# Minibinder design against PhnN from Methylosinus

The target is the phosphonate metabolism protein/1,5-bisphosphokinase (PRPP-forming) PhnN.

Target sequence: MKRAKLIYVMGPSGADKDTLLAYARPRVDPAQIVFAHRYITRAIDSAENHVALTREEFVARREAGLFAHYWESHGFMYAIGAEIEVWRARGFTVVVSGARAAWLVARTRYPDTVGVLIDAPASLREKRLSMRGREDEAAIRERLHREVPVQTVQGTVYLLDNCDAVAIAGDRFVHLLQRLARA

Starting minibinder: GYRSYMFREDGVDESDLDDADLERLAEVWDDIDDLADLPSGEYTVNFILGRNPDGKPYAAVVFTREE

Predicted structure:
Amino acid sequence: MKRAKLIYVMGPSGADKDTLLAYARPRVDPAQIVFAHRYITRAIDSAENHVALTREEFVARREAGLFAHYWESHGFMYAIGAEIEVWRARGFTVVVSGARAAWLVARTRYPDTVGVLIDAPASLREKRLSMRGREDEAAIRERLHREVPVQTVQGTVYLLDNCDAVAIAGDRFVHLLQRLARA
Amino acid sequence: GYRSYMFREDGVDESDLDDADLERLAEVWDDIDDLADLPSGEYTVNFILGRNPDGKPYAAVVFTREE
Repeated sequence: MKRAKLIYVMGPSGADKDTLLAYARPRVDPAQIVFAHRYITRAIDSAENHVALTREEFVARREAGLFAHYWESHGFMYAIGAEIEVWRARGFTVVVSGARAAWLVARTRYPDTVGVLIDAPASLREKRLSMRGREDEAAIRERLHREVPVQTVQGTVYLLDNCDAVAIAGDRFVHLLQRLARA
Repeated sequence: GYRSYMFREDGVDESDLDDADLERLAEVWDDIDDLADLPSGEYTVNFILGRNPDGKPYAAVVFTREE
């Protein structure tokens, strides 16, 4: 397995995701793994590992090309800084946290991104999706062939259980990060 | 063998803009909320934009794991 250079952590709950990231950061090898800051336009509370910007400064940096990745959510703007390119060039595995929907956009610039998806509560939107994964592999492949896809994009995603205990889920997350960084 | 799980949205609005393709896939991807039924672990994920036999577009996300 090739060593991961960028790990994109996503999930619907910011609190659960932030808790796992805060747990992992002091428990991984800092010579191998670095956790990127987020730049945000939301007012600061005590959130770790991010930088608050005014809207004006955010837009100026975006227009100057200083963000590797950016997205909007709930009226606020979020970004990952272009400094991750320096860190990747130095041989670090870079861990970023971002919106799940924006991972597809991030992949256009960073196709080698490995996704880590933390379990999530139901969407706010009324769901019309149906799960068909209980079918045999052969049945699913036949359906795909019959419905000839127009476009496909492929990626690697690790589904991580976020169970009751922070230390259990956190240790699982630390082990995953270190495994992905060693390749 | 392989085991696959498909999440699909039918009845996608017909648009004459190709830019909507990635947005539709992102909506399907973001709206998945029953991942708790999937075992934890490594998956290959395929993002698919295709057409039904009647010509109407669909969007799907397929999680595949080796067993």

Every structure and every statement about binding on this page comes from computer prediction, not from measurement.

## 1. L38H + Y43H

Both changes put histidine in place of a larger hydrophobic contact. In the binder, Leu38 sits in the loop before strand 2 and packs against target Met131 and Leu159. Tyr43, on strand 2, also lies on Leu159 and pairs through its backbone with target Val157.

The L38H + Y43H variant of the binder is predicted to lose affinity, by a large margin, so the start remains the current lead. The model finds no dependable placement for the mutant, so new contacts can't be read. A likely reason is that histidine, smaller than tyrosine and more polar than leucine, covers Leu159 poorly.

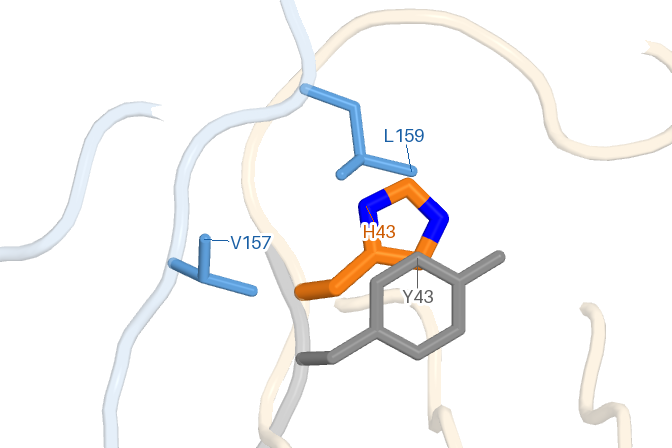
Close-up of Y43H with target Val157 and Leu159 in blue; the old side chain is gray and the new one orange. In every panel, a dashed line is a polar contact in that particular model; the text counts only contacts that most of the models share.

## 2. F7Y + E9L + Y43E + Y58H

Binder Phe7, on strand 1, packs on target Met131, and Glu9 on the same strand forms a salt bridge with target Arg128. Tyr43 has the Leu159 and Val157 contacts described above. Tyr58, on strand 3, hydrogen-bonds to target Glu147 and packs against it.

The model suggests that this mutant's affinity for the target is far lower than before, and the current lead stays. Again no reliable pose emerges. E9L removes a charge that pairs with arginine, and Y43E sets a charge against leucine; either could plausibly contribute, but the four changes can't be separated.

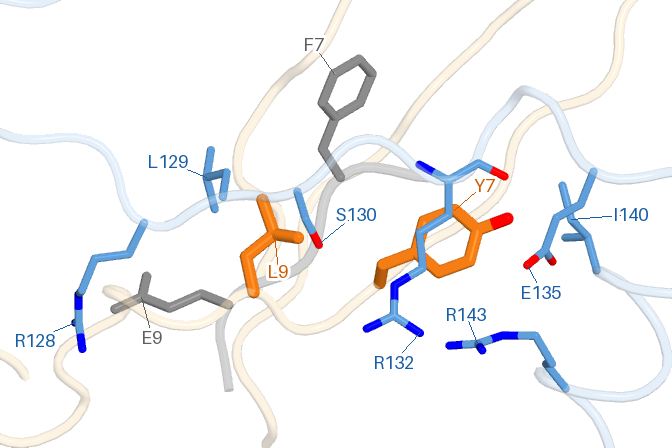
Close-up of F7Y and E9L, the mutant laid onto the earlier design's pose, with target Arg128, Leu129, Ser130, Arg132, Glu135, Ile140 and Arg143.

## 3. L35N + Y58E

Binder Leu35, in the loop after helix 1, packs on target Leu117. Tyr58 is the strand 3 residue that contacts target Glu147.

The L35N + Y58E change is predicted to hurt binding badly, and the current lead is kept. The binding pose is lost, so the inference rests on the old contacts: Glu58 would bring a negative charge towards target Glu147, while Asn35 would offer a polar group to a leucine.

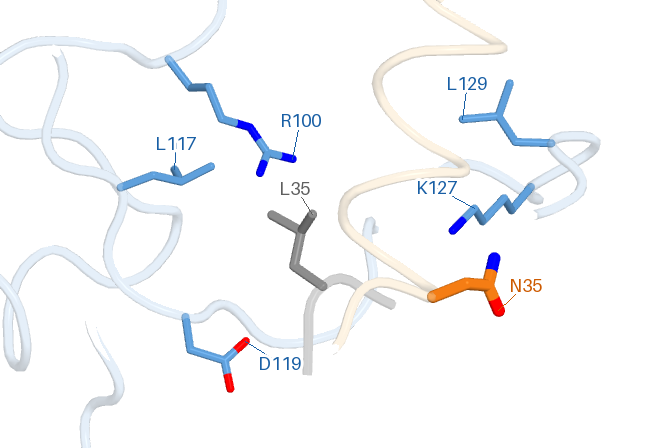
Close-up of L35N, the mutant laid onto the earlier design's pose, with target Arg100, Leu117, Asp119, Lys127 and Leu129.

## 4. S4T + M6E + W29F + D31S

On strand 1 of the binder, Ser4 hydrogen-bonds to target Glu137 and packs on Ile140, while Met6 pairs by backbone with target Arg132. On helix 1, Trp29 packs on target Met10, Arg100, Trp103, Leu104 and Leu117 and hydrogen-bonds with Arg100. Asp31 lies near Arg100, Arg125 and Leu129 with only slight contact.

With these four changes, the binder is predicted to hold the target more firmly, and the mutant becomes the current lead. Glu6 keeps the backbone pairing and gains a salt bridge with target Arg143. Phe29 still covers Met10, Arg100 and Trp103, though it gives up the other contacts, and Thr4 keeps only Ile140. The new charge pair at position 6 is a plausible source of the gain, but no single change is isolated.

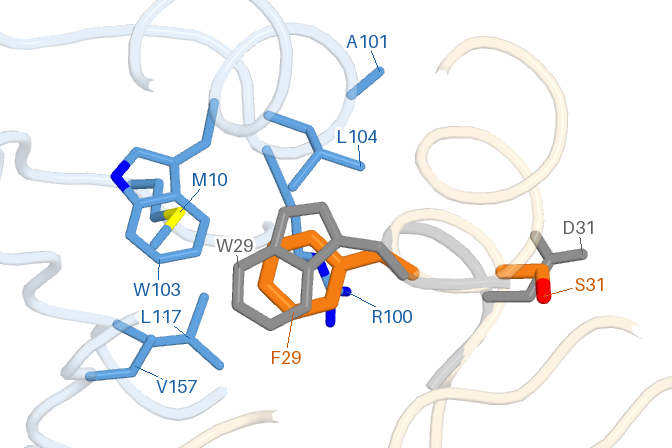
Close-up of W29F and D31S with target Met10, Arg100, Ala101, Trp103, Leu104, Leu117 and Val157.

## 5. E6D + F47K

Binder Glu6 now holds the salt bridge with target Arg143. Phe47, on strand 2, packs on target Trp103, Leu104 and Val153 and pairs by backbone with Val153.

Applied to this binder, E6D + F47K is predicted to be strongly detrimental to binding the target, and the current lead stands. No trustworthy pose remains. F47K probably matters, since it places a charged chain among hydrophobic target residues; E6D keeps the charge but shortens its reach.

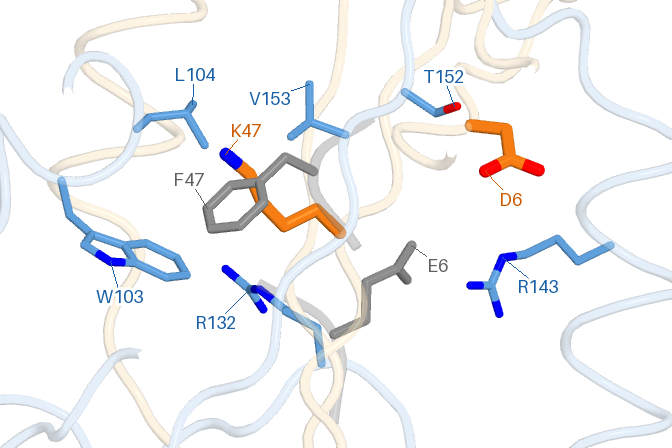
Close-up of F47K and E6D, the mutant laid onto the earlier design's pose, with target Trp103, Leu104, Arg132, Arg143, Thr152 and Val153.

## 6. Y2H + I32D + L38V + V62D

Binder Tyr2, on strand 1, packs on target Glu137. Ile32, in the loop after helix 1, makes a backbone hydrogen bond to target Arg100. Leu38 fills the space by Met131 and Leu159, and Val62 on strand 3 has no lasting contact.

This variant of the binder is predicted to lose a great deal of affinity, so nothing is carried forward. The model can't place it with confidence. Valine is still hydrophobic but smaller than leucine, so thinner cover over Met131 and Leu159 is one possible factor among four changes.

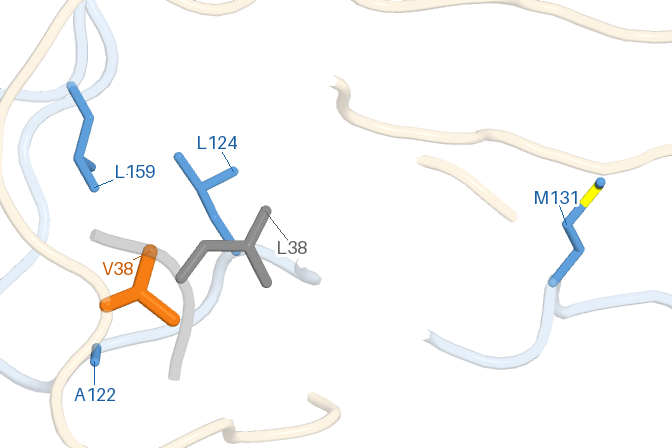
Close-up of L38V with target Ala122, Leu124, Met131 and Leu159.

## 7. Y2E + L49M

Binder Tyr2 still rests on target Glu137. Leu49, on strand 2, pairs by backbone with target Val150 and Gln151 and packs on Gln151.

The model suggests that Y2E + L49M leaves affinity for the target higher than before, and this mutant is the new current lead. Glu2 forms a salt bridge with target Arg141, while Met49 keeps the backbone pairing but not the packing. Opposite charges meeting at Arg141 offer a likely reason, though L49M came along with it.

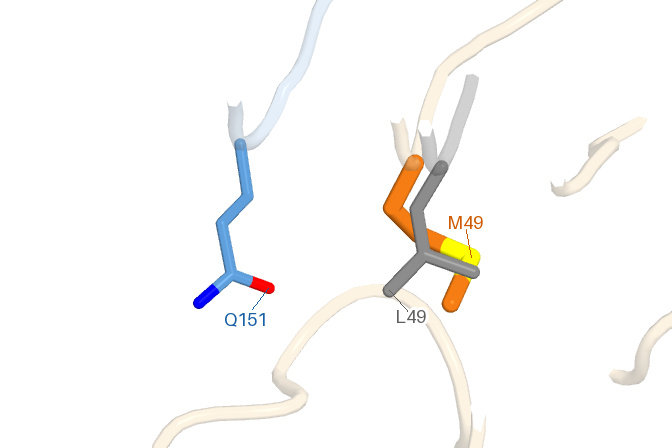
Close-up of L49M with target Gln151.

## 8. D21W + D30E + N46T + M49L

On the binder's helix 1, Asp21 only grazes target Val105, and Asp30 packs on Ala101. On strand 2, Asn46 hydrogen-bonds to target Gln154, and Met49 pairs by backbone with Val150 and Gln151.

Taken together, these changes are predicted to be neutral for binding, and the current lead is retained. Trp21 now packs on target Gln151 and Val153, Glu30 hydrogen-bonds to the backbone of Arg100 and Ala101, and positions 46 and 49 keep their bonds. Contacts lost elsewhere, including Phe29 on Met10 and Thr4 on Ile140, may offset the gains.

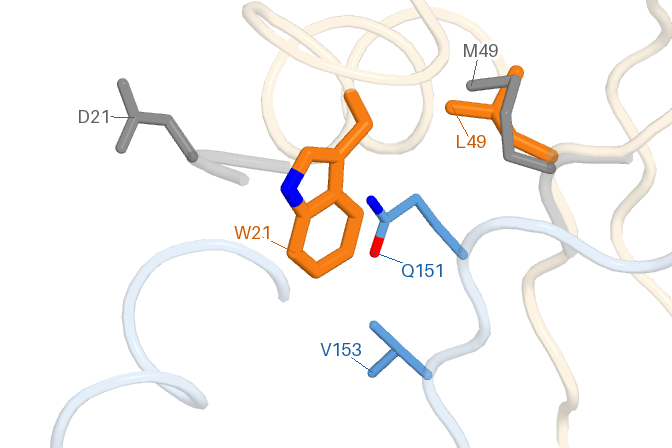
Close-up of M49L and D21W with target Gln151 and Val153.

## 9. G41Y + E42P

Binder Gly41 opens strand 2 with a backbone pairing to target Leu159. Its neighbor Glu42 packs on target Thr156 and Tyr158 and hydrogen-bonds to Tyr158.

With G41Y + E42P, the binder is predicted to hold the target much less firmly, and the current lead is unchanged. The pose falls apart in the model. Proline has no backbone N–H and suits strands poorly, which probably disturbs this edge, while Tyr41 adds bulk where there was none.

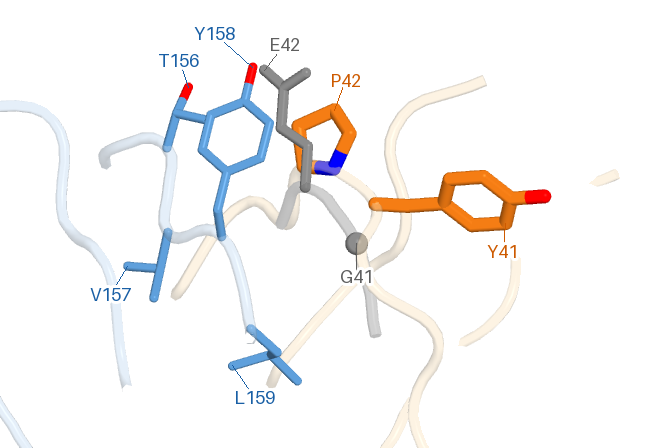
Close-up of E42P and G41Y with target Thr156, Val157, Tyr158 and Leu159.

## 10. E6D + A26S

In the current lead, binder Glu6 pairs by backbone with target Gly133 and forms its salt bridge with Arg143. Ala26, on helix 1, lightly brushes target Ala101 and Leu104.

Applied to this binder, E6D + A26S is predicted to be highly detrimental to binding the target, so the current lead remains. Ser26 gains hydrogen bonds to the backbone of Ala101 and Leu104, but the whole pose shifts. Asp6 pairs with Met131 instead and no longer reaches Arg143, and binder Arg8 loses its salt bridge with target Glu147. Aspartate's shorter side chain may explain the lost charge pair at position 6.

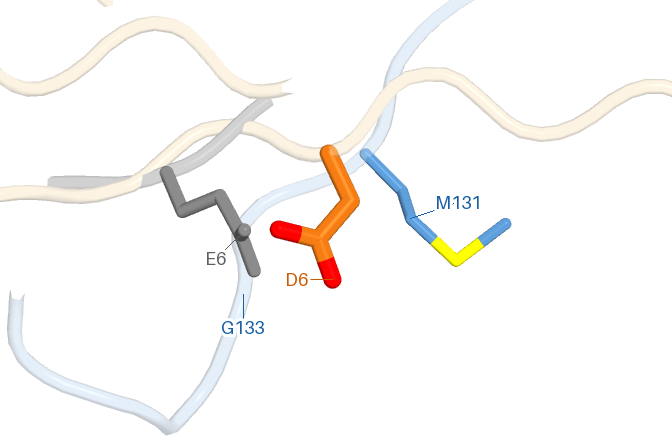
Close-up of E6D, the old binder laid onto the new pose, with target Met131 and Gly133.

## 11. D19E + D30E + E42N + T44I

Binder Asp19, on helix 1, makes a backbone hydrogen bond to target Gln151, and Asp30 packs on Ala101. On strand 2, Glu42 holds Thr156 and Tyr158, and Thr44 packs on Gln154.

This variant of the binder is predicted to lose affinity, and the current lead stays in place. Glu30 gains hydrogen bonds to the backbone of Arg100 and Ala101, and Ile44 keeps its packing. Against that, Glu19 loses its bond, and Asn42 keeps only the packing on Tyr158. The shorter, uncharged Asn42 is a possible cause.

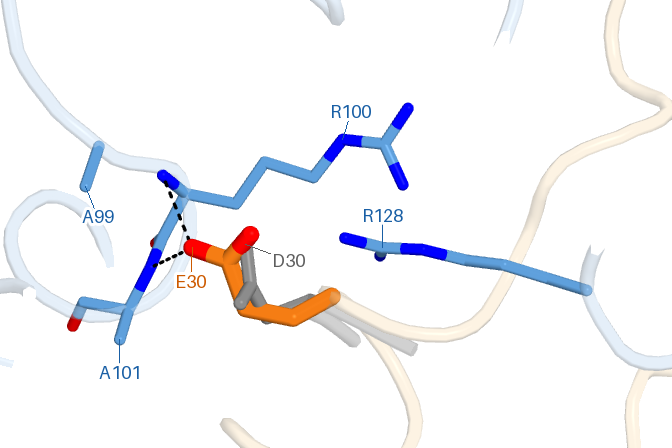
Close-up of D30E with target Ala99, Arg100, Ala101 and Arg128.

## 12. R3K + E42L + M49H + R51W

Binder Arg3, on strand 1, makes a backbone hydrogen bond to target Glu137. On strand 2, Glu42 has its contacts with Thr156 and Tyr158, Met49 pairs with Val150 and Gln151, and Arg51 pairs by backbone with Val148.

The model suggests that this mutant's affinity for the target is lower than before, so the changes are dropped. Leu42 packs on target Met1, Thr156 and Tyr158, and His49 and Trp51 gain packing too. Lys3, however, has no steady contact, and Leu42 can't hydrogen-bond to Tyr158 through its side chain. Those polar losses may outweigh the added packing.

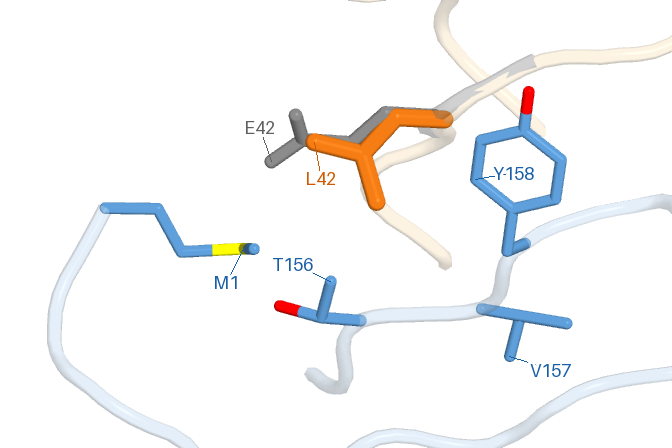
Close-up of E42L with target Met1, Thr156, Val157 and Tyr158.

## 13. E2Y + E6M + S31D + M49L

All four changes restore residues of the starting design. Binder Glu2 and Glu6 hold salt bridges with target Arg141 and Arg143, Ser31 on helix 1 makes a backbone hydrogen bond to Arg125, and Met49 pairs with Val150 and Gln151.

The combined change is predicted to hurt binding, and the current lead holds. Tyr2 returns to Glu137, Met6 packs on Ile140, Asp31 has no steady contact, and Leu49 regains its packing on Gln151. Losing two charge pairs with arginines is the likeliest reason.

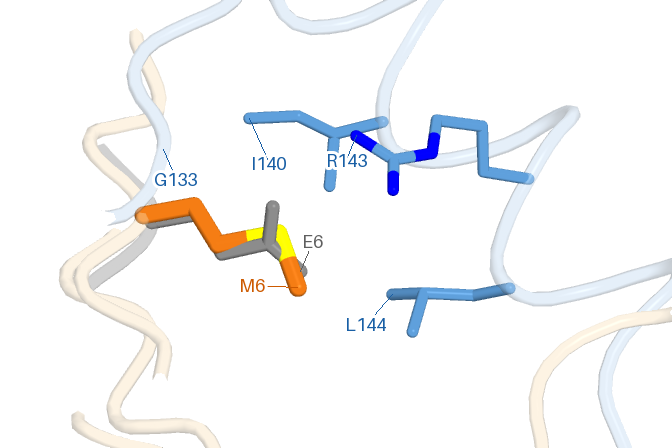
Close-up of E6M with target Gly133, Ile140, Arg143 and Leu144.

## 14. F7E + F29I + P39W + I48L

Binder Phe7 packs on target Leu129, and Phe29 covers Met10, Arg100 and Trp103. Pro39, in the loop before strand 2, skims Leu159. Ile48, on strand 2, lightly touches Leu144, Pro149, Gln151 and Thr152.

With this set, the binder is predicted to hold the target far less firmly, and the current lead is kept. No confident placement survives. F7E swaps a hydrophobic ring for a charge beside leucine, and F29I removes an aromatic ring near Trp103; both are reasonable suspects.

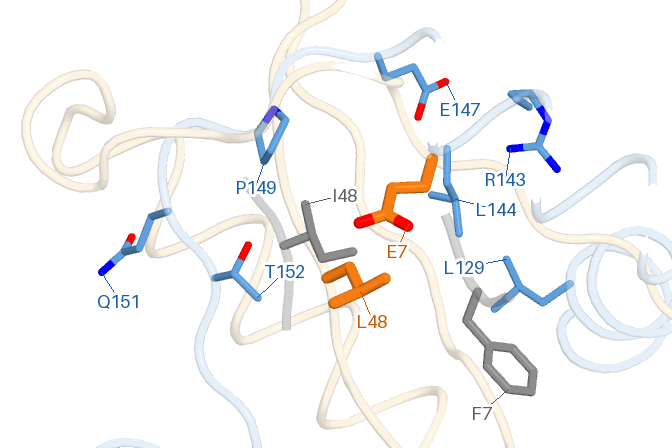
Close-up of I48L and F7E, the mutant laid onto the earlier design's pose, with target Leu129, Arg143, Leu144, Glu147, Pro149, Gln151 and Thr152.

## 15. L25R + L38I

Binder Leu25, on helix 1, makes slight contact with target Leu104 and Gln151. Leu38 packs on Leu159.

Applied to this binder, L25R + L38I is predicted to be severely detrimental to binding the target, and the current lead stands. Yet Arg25 hydrogen-bonds to Gln151 and Ile38 still packs on Leu159. A few contacts disappear elsewhere, such as Leu17 on Val150 and Phe29 on Met10, but the contacts don't account for so large a drop.

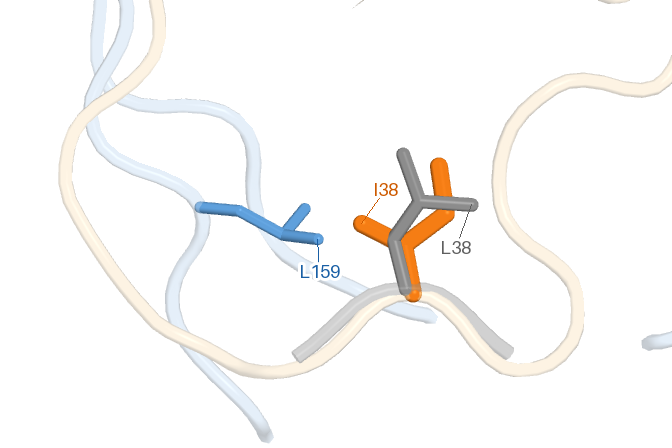
Close-up of L38I with target Leu159.

## 16. F7M + D19Q + A26L + D37I

Binder Phe7 packs on target Leu129, Asp19 bonds by backbone to Gln151, and Ala26 brushes Ala101 and Leu104. Asp37, in the loop after helix 1, just reaches Ser130.

This variant of the binder is predicted to lose much of its affinity, and the current lead is untouched. The pose is no longer dependable. D37I removes a negative charge from an arginine-rich neighborhood, and A26L adds bulk at a close contact; either might matter.

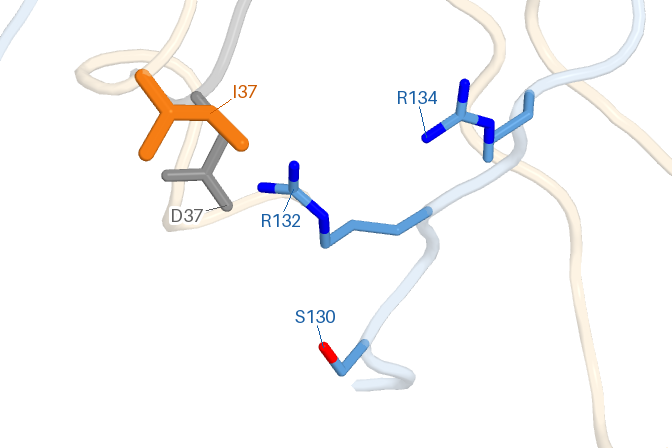
Close-up of D37I with target Ser130, Arg132 and Arg134.

## 17. D21W + P53E

Binder Asp21 grazes target Val105. Pro53, in the loop after strand 2, packs on target Arg146.

The model suggests that D21W + P53E leaves affinity for the target higher than before, and the mutant becomes the current lead. Trp21 packs on Gln151 and Val153, as it does in mutant 8, where no overall gain appears. Glu53 keeps its packing on Arg146 and adds a salt bridge, so the new charge pair is a plausible contributor, though neither change is tested alone.

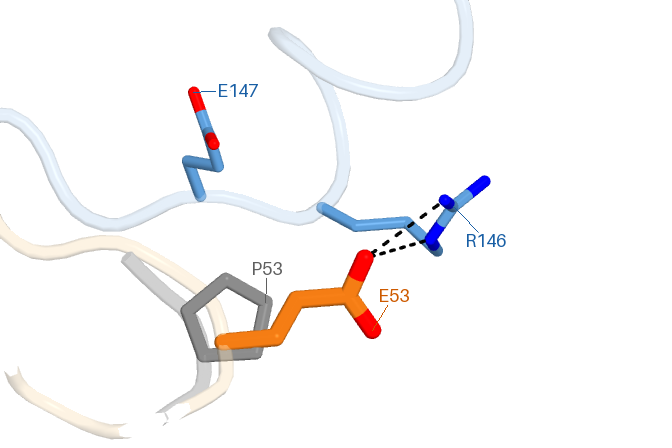
Close-up of P53E with target Arg146 and Glu147.

## The final design

Mutant 17 is the overall best, and its affinity is predicted to be far higher than the start's. It carries Y2E, S4T, M6E, D21W, W29F, D31S, L49M and P53E.

Final sequence: GERTYEFREDGVDESDLDDAWLERLAEVFDSIDDLADLPSGEYTVNFIMGRNEDGKPYAAVVFTREE

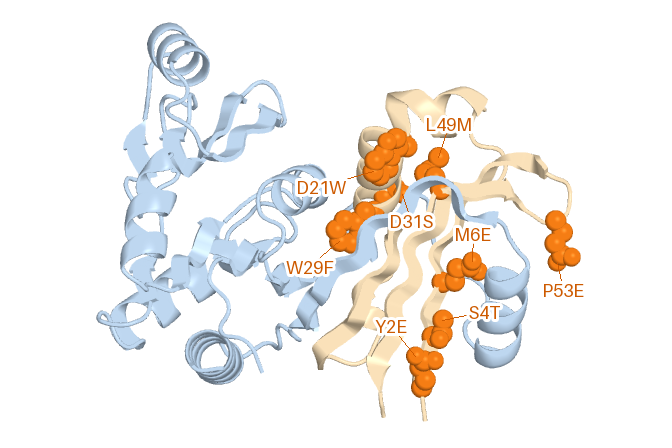
The whole final complex, target pale blue and binder pale orange, with the side chains that differ from the start as orange spheres.

## What this target wants from a binder

The predictions favor acidic side chains facing the target's arginines. Glutamate at binder positions 2, 6 and 53 pairs with Arg141, Arg143 and Arg146, and each arrives in a mutant that improves. Returning 2 and 6 to Tyr and Met accompanies a loss. Length seems to matter at position 6, where aspartate appears in two mutants that fare far worse, though never alone.

Strand 2 of the binder runs along target residues 150 to 159 and needs an intact backbone. Position 43 favors tyrosine and position 47 phenylalanine, over Leu159 and around Trp103, Leu104 and Val153. Position 42 favors glutamate, which both packs on and hydrogen-bonds to Tyr158; Asn, Leu and Pro all appear in weaker mutants. Proline here and bulk at Gly41 are best avoided.

Around these, the predictions favor leucine at 35 and 38, phenylalanine at 7, an aromatic at 29 and tyrosine at 58 beside Glu147. His, Val and Ile at 38 all come with large losses, although Ile keeps its main contact, so that preference isn't fully explained. Trp21 adds packing but has no proven benefit alone, and position 49 tolerates Leu or Met in some settings. Above all, avoid charges against the hydrophobic patches and a negative charge near Glu147. Because nearly every change was tested in company, these remain working preferences rather than rules.